The target is DPH5 from Hepatospora eriocheir, possibly a single domain of it.

Target sequence: MIRCKNENINTKVIHNVSILNCYGCYGLYSYNFGKIISIPYFTDSWKPISFFDNIVNNYNNNLHTLCLPDIKTDENRFMSINEAIKEIEYAESVKKSNIFSLNTKLIAICRFSTDDEYVVYDTAENLLSRDFGKPLHSLIFPAKLSIIEKEMLEDLFKL

Starting minibinder sequence: SMKERIRRAVERFLRRVENSGDDSEKNQRIIMFLREILDILDKSGDHLSMEDLIIIIIIILALGN

Here is the predicted structure of the unmutated complex.
């Protein structure tokens, strides 16, 4: 955490800017993505779930959602994939949209978990059981996937 | 490596789509997207950058359109 703040401030800025630049530079491909959302940290007394309404709206319009887990810079806290999925699970339990279950497959993107770039396509249940390590993390909530999309994601990114 | 895994998978899918005999506009678009991924891989260095990986994922998630 402290290491990430001191040496990786430029890396974090570059990472977030690079994701948004990829999104903008490849606009033709990004028509399949809806509004980008941030997943805010819950507290014991405040559990804001409006982010999930945007996921539901994207999903119902057959659009994927890029989810950016919360960052508390003043606390050196970075929301993990596991925390993000737990908040999605909670939001589904309240909203009952029927787009998410523990069997829903998500795309977890982790920057420095191994020797190479690290991406996993697996069920929420399996993702919850795994430690994704060093920040930063991003999550894609896919819309309904075609057969070729499923096959490629399974071939490339399923453990 | 991730780069080699992506290349092998893309080449496999490209051959499958090209050999299907289906020349529909949708299949031609899939071929174009798969070739774009190969071009990104050819132009990358020894390691895929985070930018390249995210672009590849975005392209994959456009294949069903």
């Amino acid at each position: 955490m402290i290491r990430c703040k001191n040496e990786n401030i430029n890396t974090k800025v570059i990472h977030n800017v690079s994701i948004l630049n990829c999104y903008g530079c490849y606009g033709l491909y990004s028509y399949n993505f809806g509004k980008i959302i941030s997943i805010p940290y819950f507290t014991d007394s405040w559990k804001p779930i409006s982010f999930f309404d945007n996921i539901v709206n994207n999903y119902n319009n057959n659009l994927h959602t890029l989810c950016l887990p919360d960052i508390k810079t003043d606390e050196n806290r970075f929301m993990s994939i596991n925390e993000a999925i737990k908040e999605i699970e909670y939001a589904e339990s309240v909203k009952k949209s029927n787009i998410f279950s523990l069997n829903t497959k998500l795309i977890a993107i982790c920057r420095f978990s191994t020797d190479d770039e690290y991406v996993v396509y697996d069920t929420a249940e399996n993702l919850l059981s795994r430690d994704f390590g060093k920040p930063l993390h991003s999550l894609i909530f896919p819309a309904k996937l075609s057969i070729i999309e499923k096959e490629m994601l399974e071939d490339l990114f399923k453990l | 490596s991730m780069k080699e895994r992506i290349r092998r998978a893309v080449e496999r899918f490209l051959r499958r789509v090209e050999n299907s005999g289906d020349d529909s506009e949708k299949n031609q678009r899939i071929i174009m997207f798969l070739r774009e991924i190969l071009d990104i891989l050819d132009k990358s260095g020894d390691h895929l950058s985070m930018e390249d990986l995210i672009i590849i994922i975005i392209i994959i998630l456009a294949l069903g359109n």

All structures and binding outcomes described here are computational predictions rather than measurements.

## Candidate 1: L48S, I58T

The starting binder serves as the first working design. L48S changes a loop leucine that grazes target Glu117, and I58T changes a helix 3 isoleucine that rests on target Tyr29 and Phe33.

The candidate ranks far lower, with no reliable placement on the target. Both mutations trade a hydrophobic side chain for a hydroxyl-bearing one. Burying a hydroxyl without a hydrogen-bond partner is costly, so threonine may suit the aromatic patch poorly, though the serine could also matter.

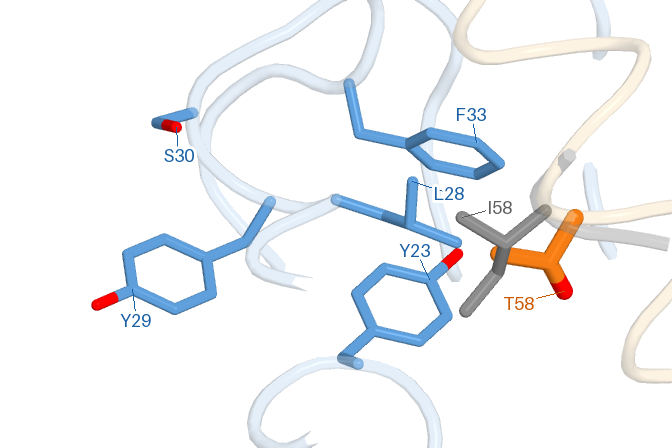
I58T beside target Tyr29 and Phe33, with the old side chain in gray, the new one in orange and target residues in blue. The close-ups each come from a single predicted structure, whose polar contacts are dashed; the text follows the consensus of the predictions, so the two can differ.

## Candidate 2: R12K, A62V

R12K alters the helix 1 arginine that forms a salt bridge with target Asp155. A62V enlarges a helix 3 alanine lying against target Tyr29.

This pair scores far below the working design, and its binding position is uncertain. Lysine keeps the charge but has less reach, while valine branches close to the backbone and may crowd the tyrosine. Either could be responsible.

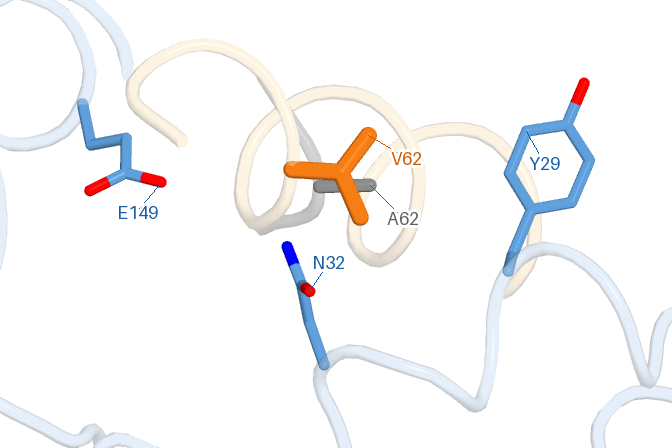
A62V with target Tyr29, Asn32 and Glu149.

## Candidate 3: L48F, A62D, L63K

L48F puts a ring where leucine brushes target Glu117. A62D and L63K add charges near the binder's C-terminus, where Ala62 meets target Tyr29 and Leu63 covers target Ile148 and Met152.

Predicted affinity falls sharply, and no dependable complex emerges. A likely cause is the cost of stripping water from charged groups to set them against largely nonpolar surfaces.

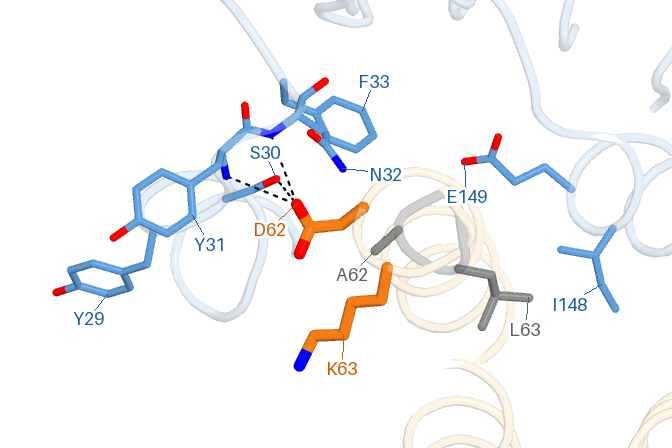
A62D and L63K near target Tyr29, Asn32, Ile148 and Glu149.

## Candidate 4: I60A, L63R, N65E

I60A shortens a helix 3 residue that sits on target Met152 and Leu153. In the binder's tail, L63R replaces the leucine against target Ile148 and Met152, and N65E replaces the asparagine beside target Asn32.

The candidate ranks far lower and cannot be placed with confidence. Shrinking one hydrophobic residue and charging another plausibly undermines their shared hold on the target helix around Met152.

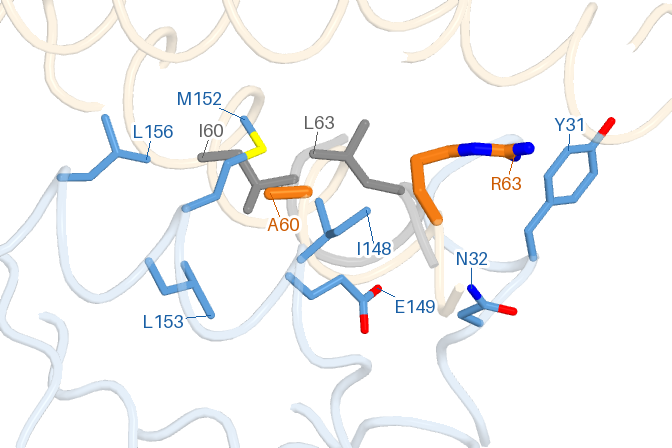
L63R and I60A facing target Ile148, Met152 and Leu153.

## Candidate 5: R5K, F33L, M50A

Each binder helix receives a mutation. R5K changes an arginine that hydrogen-bonds to the backbone of target Leu156, F33L a ring against target Tyr29, and M50A a methionine touching target His15 and Arg111.

Predicted affinity falls a long way. Binder Leu33 still reaches target Tyr29, but Lys5 has no lasting partner and Ala50 only skims target Phe112. Binder Met2, Ala9 and Leu34 also lose target Phe157, Leu156 and Met152, respectively. This suggests a general loosening that cannot be assigned to one mutation.

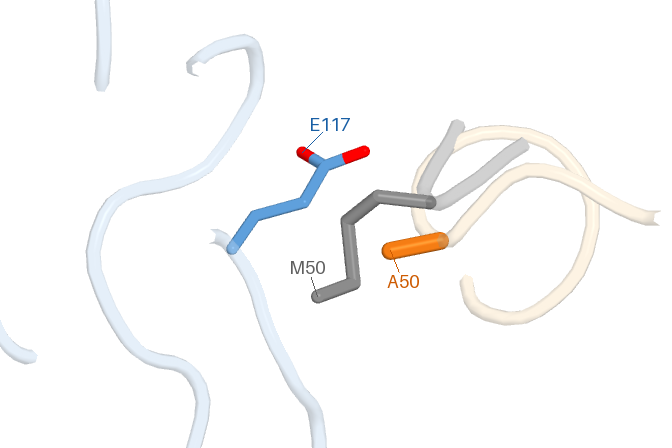
M50A near target Glu117, with the old binder overlaid on the new pose.

## Candidate 6: I6M, F33I

I6M acts on helix 1, where isoleucine leans on target Leu156. F33I removes the helix 2 ring that meets target Tyr29.

The result scores far below the working design. Binder Met6 keeps its contact, but Ile33 hardly reaches the tyrosine. Helix 3 gains packing on target Phe112 and Val119, while binder Met2 and Ala9 leave target Phe157 and Leu156. The altered shapes may shift the binder at the expense of helix 1.

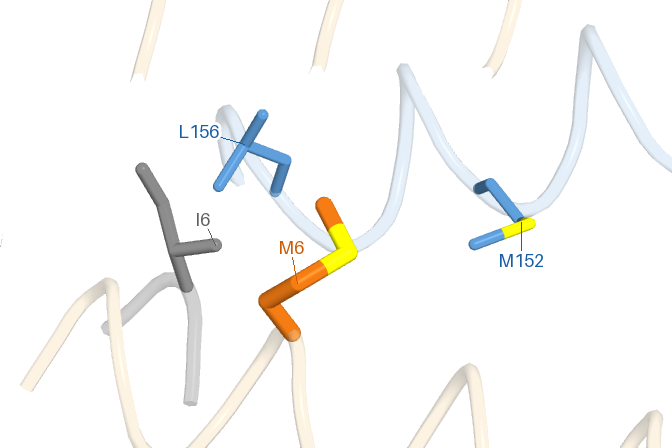
I6M next to target Met152 and Leu156.

## Candidate 7: E36D, L61P

E36D shortens a helix 2 glutamate at the fringe of target Tyr26 and Tyr29. L61P replaces a helix 3 leucine that nestles among target Phe33, His64, Ile107 and Ile140 and makes a backbone hydrogen bond to His64.

The candidate ranks far lower, without a trustworthy pose. Proline is the likelier cause, since it lacks the amide hydrogen a helix relies on and would fill less of this pocket.

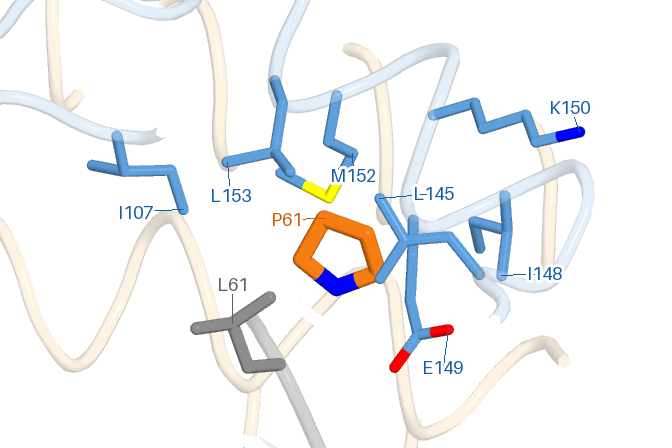
L61P laid onto the earlier design's pose, near target Ile107, Leu145 and Leu153.

## Candidate 8: R5K, L53M

R5K again replaces the arginine bonded to the backbone of target Leu156. It now accompanies L53M, at a helix 3 leucine touching target Glu117 and Val119.

Predicted affinity rises, and both mutations enter the working design. Binder Lys5 keeps the hydrogen bond and also lies against Leu156. Binder Met53 spans target Val119 and Phe157, so its flexible chain may be finding more uniformly hydrophobic company. R5K has now appeared in both a loss and a gain, which shows how little a combined result says about one mutation.

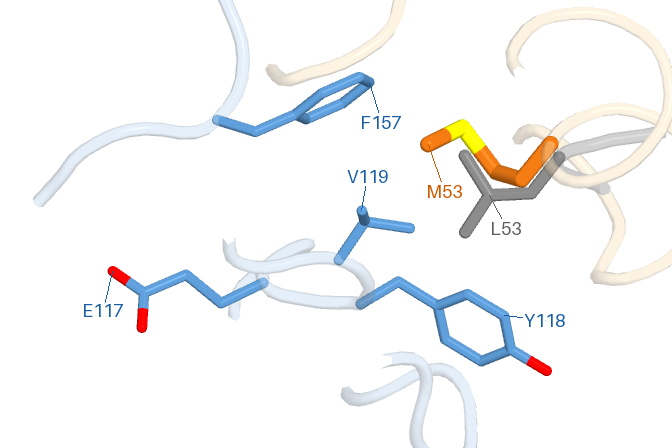
L53M among target Glu117, Val119 and Phe157.

## Candidate 9: I55R, I58A

Two helix 3 isoleucines change. I55R replaces the one against target Cys22 and Tyr26, and I58A the one against target Tyr29, Ser30 and Phe33.

The candidate ranks higher and becomes the working design. Binder Arg55 has no settled contact, while Ala58 meets target Tyr31 and Phe33. Binder Glu36 gains a hydrogen bond to target Tyr31 and Val10 reaches target Met152, although contacts with target Ile19, Tyr29 and Val119 are lost. A small, nonpolar, helix-favoring alanine may let the target loop settle differently, but the arginine's share is unknown.

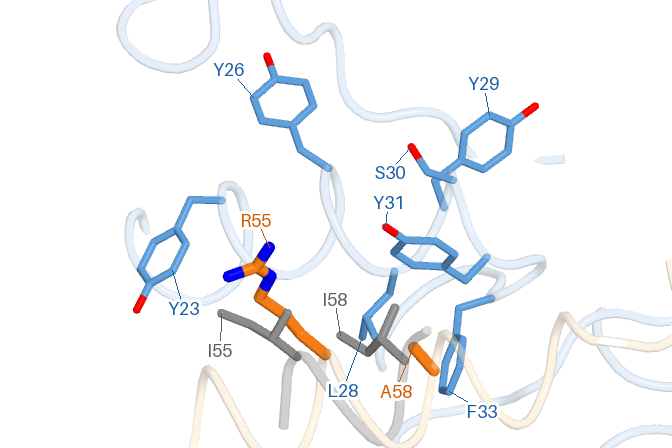
I58A and I55R alongside target Tyr26, Tyr29, Tyr31 and Phe33.

## Candidate 10: F33Y, A58F, A62R

F33Y, A58F and A62R enlarge three binder residues that all touch target Tyr31. Binder Ala58 also meets target Phe33.

Together they score below the working design. Binder Phe58 reaches target Cys22, Tyr23, Leu28 and Phe33, and Arg62 lies on target Asn32, but Tyr33 makes no consistent contact. The hydrogen bond from binder Glu36 to target Tyr31 disappears. The added bulk may disturb the loop's fit by more than the new packing repays.

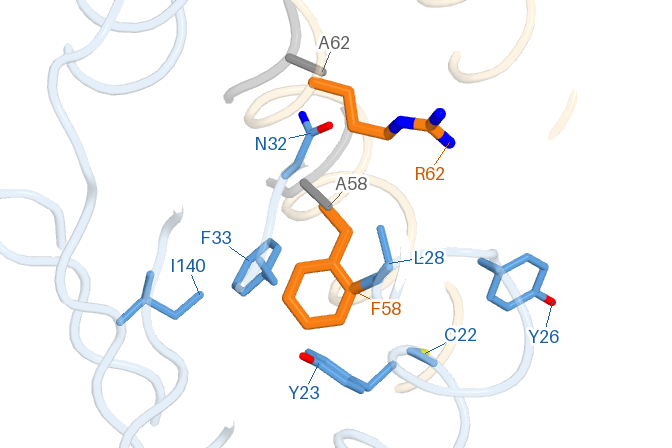
A58F and A62R with target Cys22, Tyr23, Leu28, Asn32 and Phe33.

## Candidate 11: R16L, I60T

R16L replaces the helix 1 arginine paired with target Glu151. I60T introduces a hydroxyl where isoleucine presses on target Met152 and Leu153.

Predicted affinity falls steeply. Binder Leu16 finds no stable partner, and Leu63 loses target Ile148. Binder Thr60 keeps both neighbors and adds target Leu156, but proximity need not be favorable. The missing salt bridge and a polar group in a hydrophobic site could both contribute.

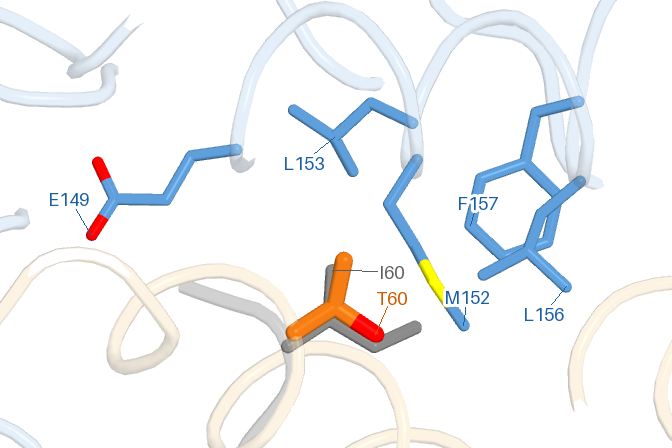
I60T against target Met152, Leu153 and Leu156.

## Candidate 12: L34G, E51R

L34G removes the helix 2 side chain that contacts target Met152. E51R reverses the charge of a helix 3 residue with no regular target partner.

The candidate ranks lower. Neither new residue engages the target steadily, binder Val10 loses target Met152, and binder Phe13 loses target Glu151 and Asp155. Glycine may weaken helix 2 and leave a gap that unsettles helix 1.

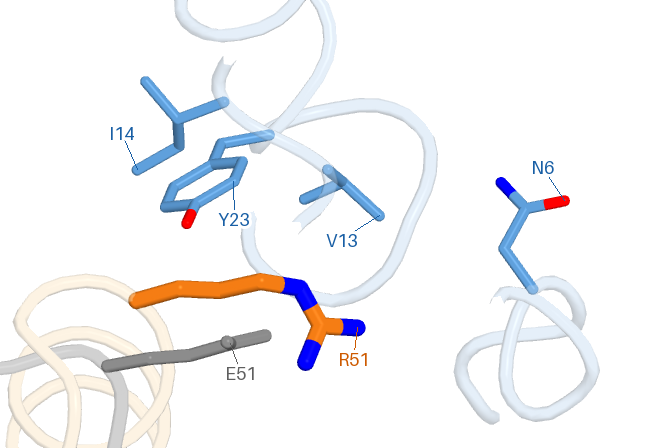
E51R with target Asn6, Val13, Ile14 and Tyr23.

## Candidate 13: A58N, I60V

A58N places an amide where alanine meets target Tyr31 and Phe33. I60V trims a carbon from the residue on target Met152 and Leu153.

This version scores far below the working design. Binder Val60 retains both contacts, whereas Asn58 now touches target Tyr29. Hydrogen bonds from binder Glu36 to target Tyr31 and from binder His47 to target Asp115 vanish. As in candidate 1, polarity at position 58 may be unwelcome, though valine could also fit more loosely.

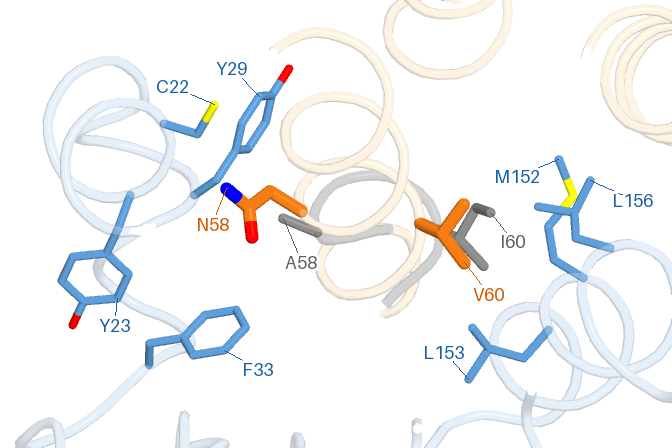
I60V and A58N near target Tyr29, Phe33, Met152 and Leu153.

## Candidate 14: M50A, I54M, L61M

Along helix 3, M50A shortens a residue on target Ile109 and Phe112, and I54M changes one on target Leu28. L61M replaces the leucine enclosed by target Phe33, His64, Ile107, Leu145 and Leu153.

The candidate scores above the working design, and all three mutations carry forward. Binder Ala50 still touches Phe112, while Met54 extends to target Cys22, Phe33, Phe112 and Ile140. Binder Met61 preserves the backbone bond to His64 and fits against target His64, Ile107, Ile140, Pro142 and Leu153. Unbranched methionines may follow this hydrophobic surface more closely, although no mutation is tested alone.

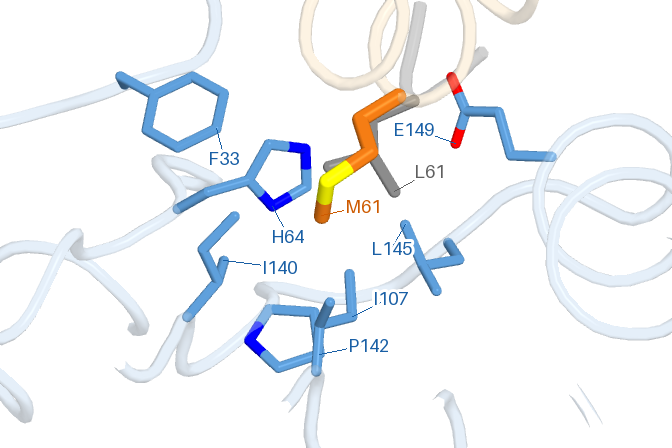
L61M among target His64, Ile107, Ile140 and Pro142.

## Candidate 15: E51A, R55Q, N65H

E51A removes a glutamate that skirts target Ser18, Asn21, Cys22 and Tyr26. R55Q changes an arginine now resting on target Cys22 and Tyr26, and N65H changes the terminal residue hydrogen-bonded to target Asn32.

Predicted affinity is essentially unchanged, so the working design stays. Binder Ala51 touches Cys22 and Tyr26, and Gln55 keeps only Tyr26. Binder His65 lies against Asn32 and hydrogen-bonds to target Asn62 and Glu149. Gains and losses may cancel, or the new bonds may merely replace bonds to water.

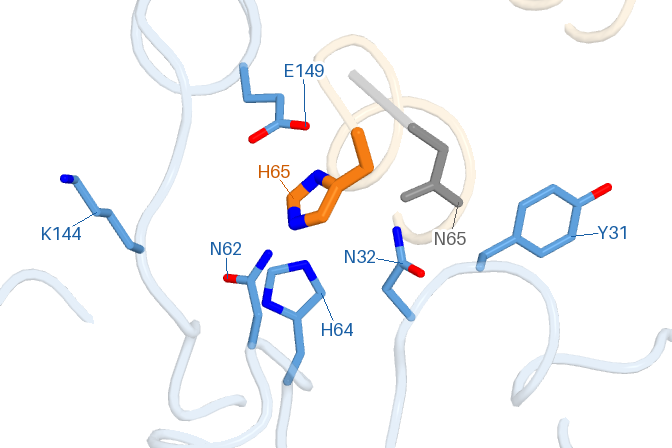
N65H beside target Asn32, Asn62 and Glu149.

## Candidate 16: E36Y, R55F

E36Y adds a ring on helix 2, where the glutamate no longer has a steady partner. R55F adds another in place of the arginine on target Cys22 and Tyr26.

Predicted affinity falls. Binder Tyr36 only grazes target Tyr31, and Phe55 contacts target Tyr26 and Tyr31. These contacts do not clearly explain the decline.

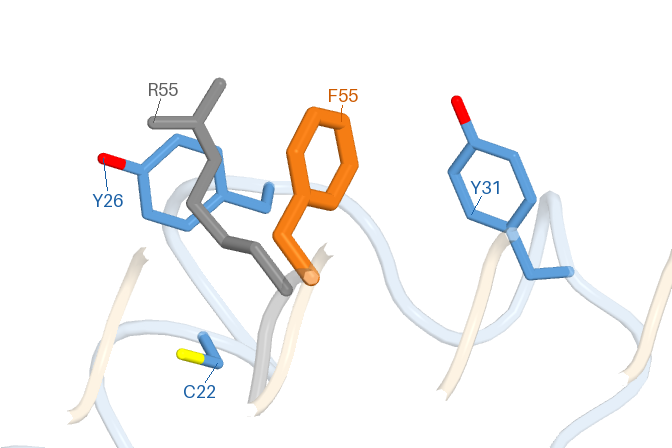
R55F with target Cys22, Tyr26 and Tyr31.

## Candidate 17: I60D, L63M

I60D puts a negative charge where isoleucine meets target Met152 and Leu153. L63M replaces the leucine that covers target Ile148 and Met152 and bonds through its backbone to target Glu149.

The candidate ranks far lower and docks differently. Binder Asp60 hydrogen-bonds to target Tyr29 and Ser146 and to the backbone of Ile147 and Ile148, while binder Met63 rests on those two isoleucines. The carboxylate probably cannot tolerate the original hydrophobic site, favoring a pose with polar partners.

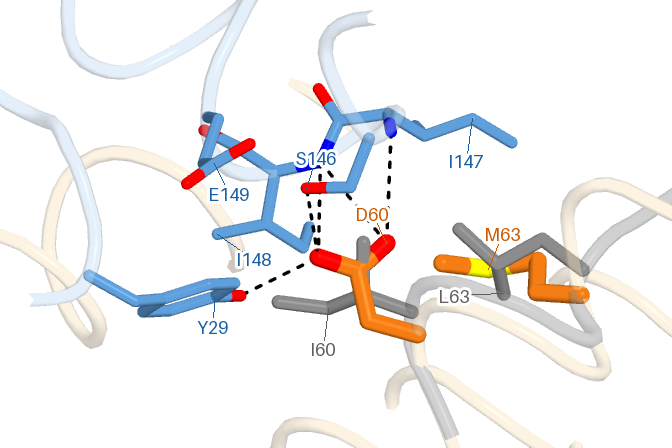
I60D and L63M near target Tyr29, Ser146, Ile147 and Ile148, with the old binder overlaid on the new pose.

## Candidate 18: F33W, M61F

F33W enlarges a helix 2 residue that currently has no consistent target contact. M61F brings a ring to the pocket formed by target His64, Ile107, Ile140, Pro142 and Leu153.

Predicted affinity falls by a wide margin. Binder Trp33 remains unengaged. Binder Phe61 occupies the pocket, but its backbone bond goes to target Asn32 instead of His64, and binder Leu63 loses its bond to target Glu149. The rigid ring may displace the end of helix 3, though tryptophan could contribute indirectly.

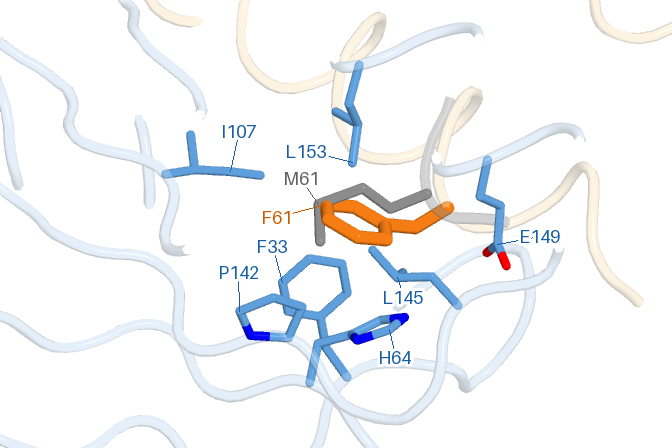
M61F among target Phe33, His64, Ile107, Leu145 and Leu153.

## Candidate 19: I6K, A62F

I6K charges the helix 1 position that leans on target Leu156. A62F enlarges an alanine now only just in reach of target Glu149.

The pair scores far below the working design. Binder Lys6 bonds to the backbone of Leu156 and touches both it and target Phe157, but binder Lys5 and Ala9 lose that leucine. Binder Phe62 meets target Leu28 and Asn32. Lysine may displace its neighbors, and the ring may crowd a site better suited to alanine.

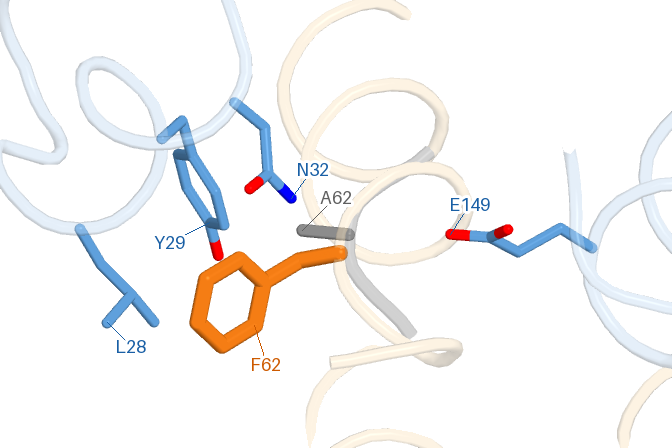
A62F near target Leu28, Tyr29, Asn32 and Glu149.

## The resulting design

Candidate 14 is the best overall, ranking far higher than the starting binder with a confidently predicted interface. It carries R5K, M50A, L53M, I54M, R55 from the mutation I55R, I58A and L61M.

Final sequence: SMKEKIRRAVERFLRRVENSGDDSEKNQRIIMFLREILDILDKSGDHLSAEDMMRIIAIIMALGN

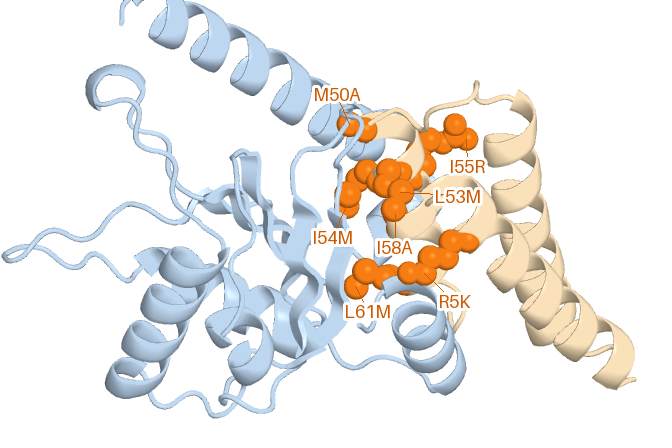
The final complex, with the target in pale blue, the binder in pale orange and side chains that differ from the start as orange spheres.

## What the predictions favor

The predictions favor a hydrophobic, adaptable face on binder helix 3. Met53, Met54, Ile57 and Met61 together cover target Phe33, Ile107, Phe112, Val119, Ile140 and Phe157. Beside them, small alanines are preferred at binder positions 58 and 62, and alanine suffices at 50.

The target helix from Ile148 to Phe157 favors nonpolar partners, supplied by binder Ile6, Ala9, Phe13, Ile30, Leu34, Ile60 and Leu63. Its acidic Asp155 and Glu151 pair with binder Arg12 and Arg16, and the backbone of its Leu156 accepts a hydrogen bond from binder Lys5. The binder's own backbone bonds to target His64 from position 61 and to target Glu149 from positions 63 and 64. Binder positions 51, 55 and 65 appear to allow some variation.

Because the mutations come in groups, the cautions are inferences. The predictions disfavor polar residues at binder position 58, smaller or polar ones at 60, proline or an aromatic ring at 61, added bulk at 62, charge at 6 or 63, and glycine at 34. They favor flexible nonpolar side chains that fill the target's pockets while leaving the salt bridges and backbone hydrogen bonds in place.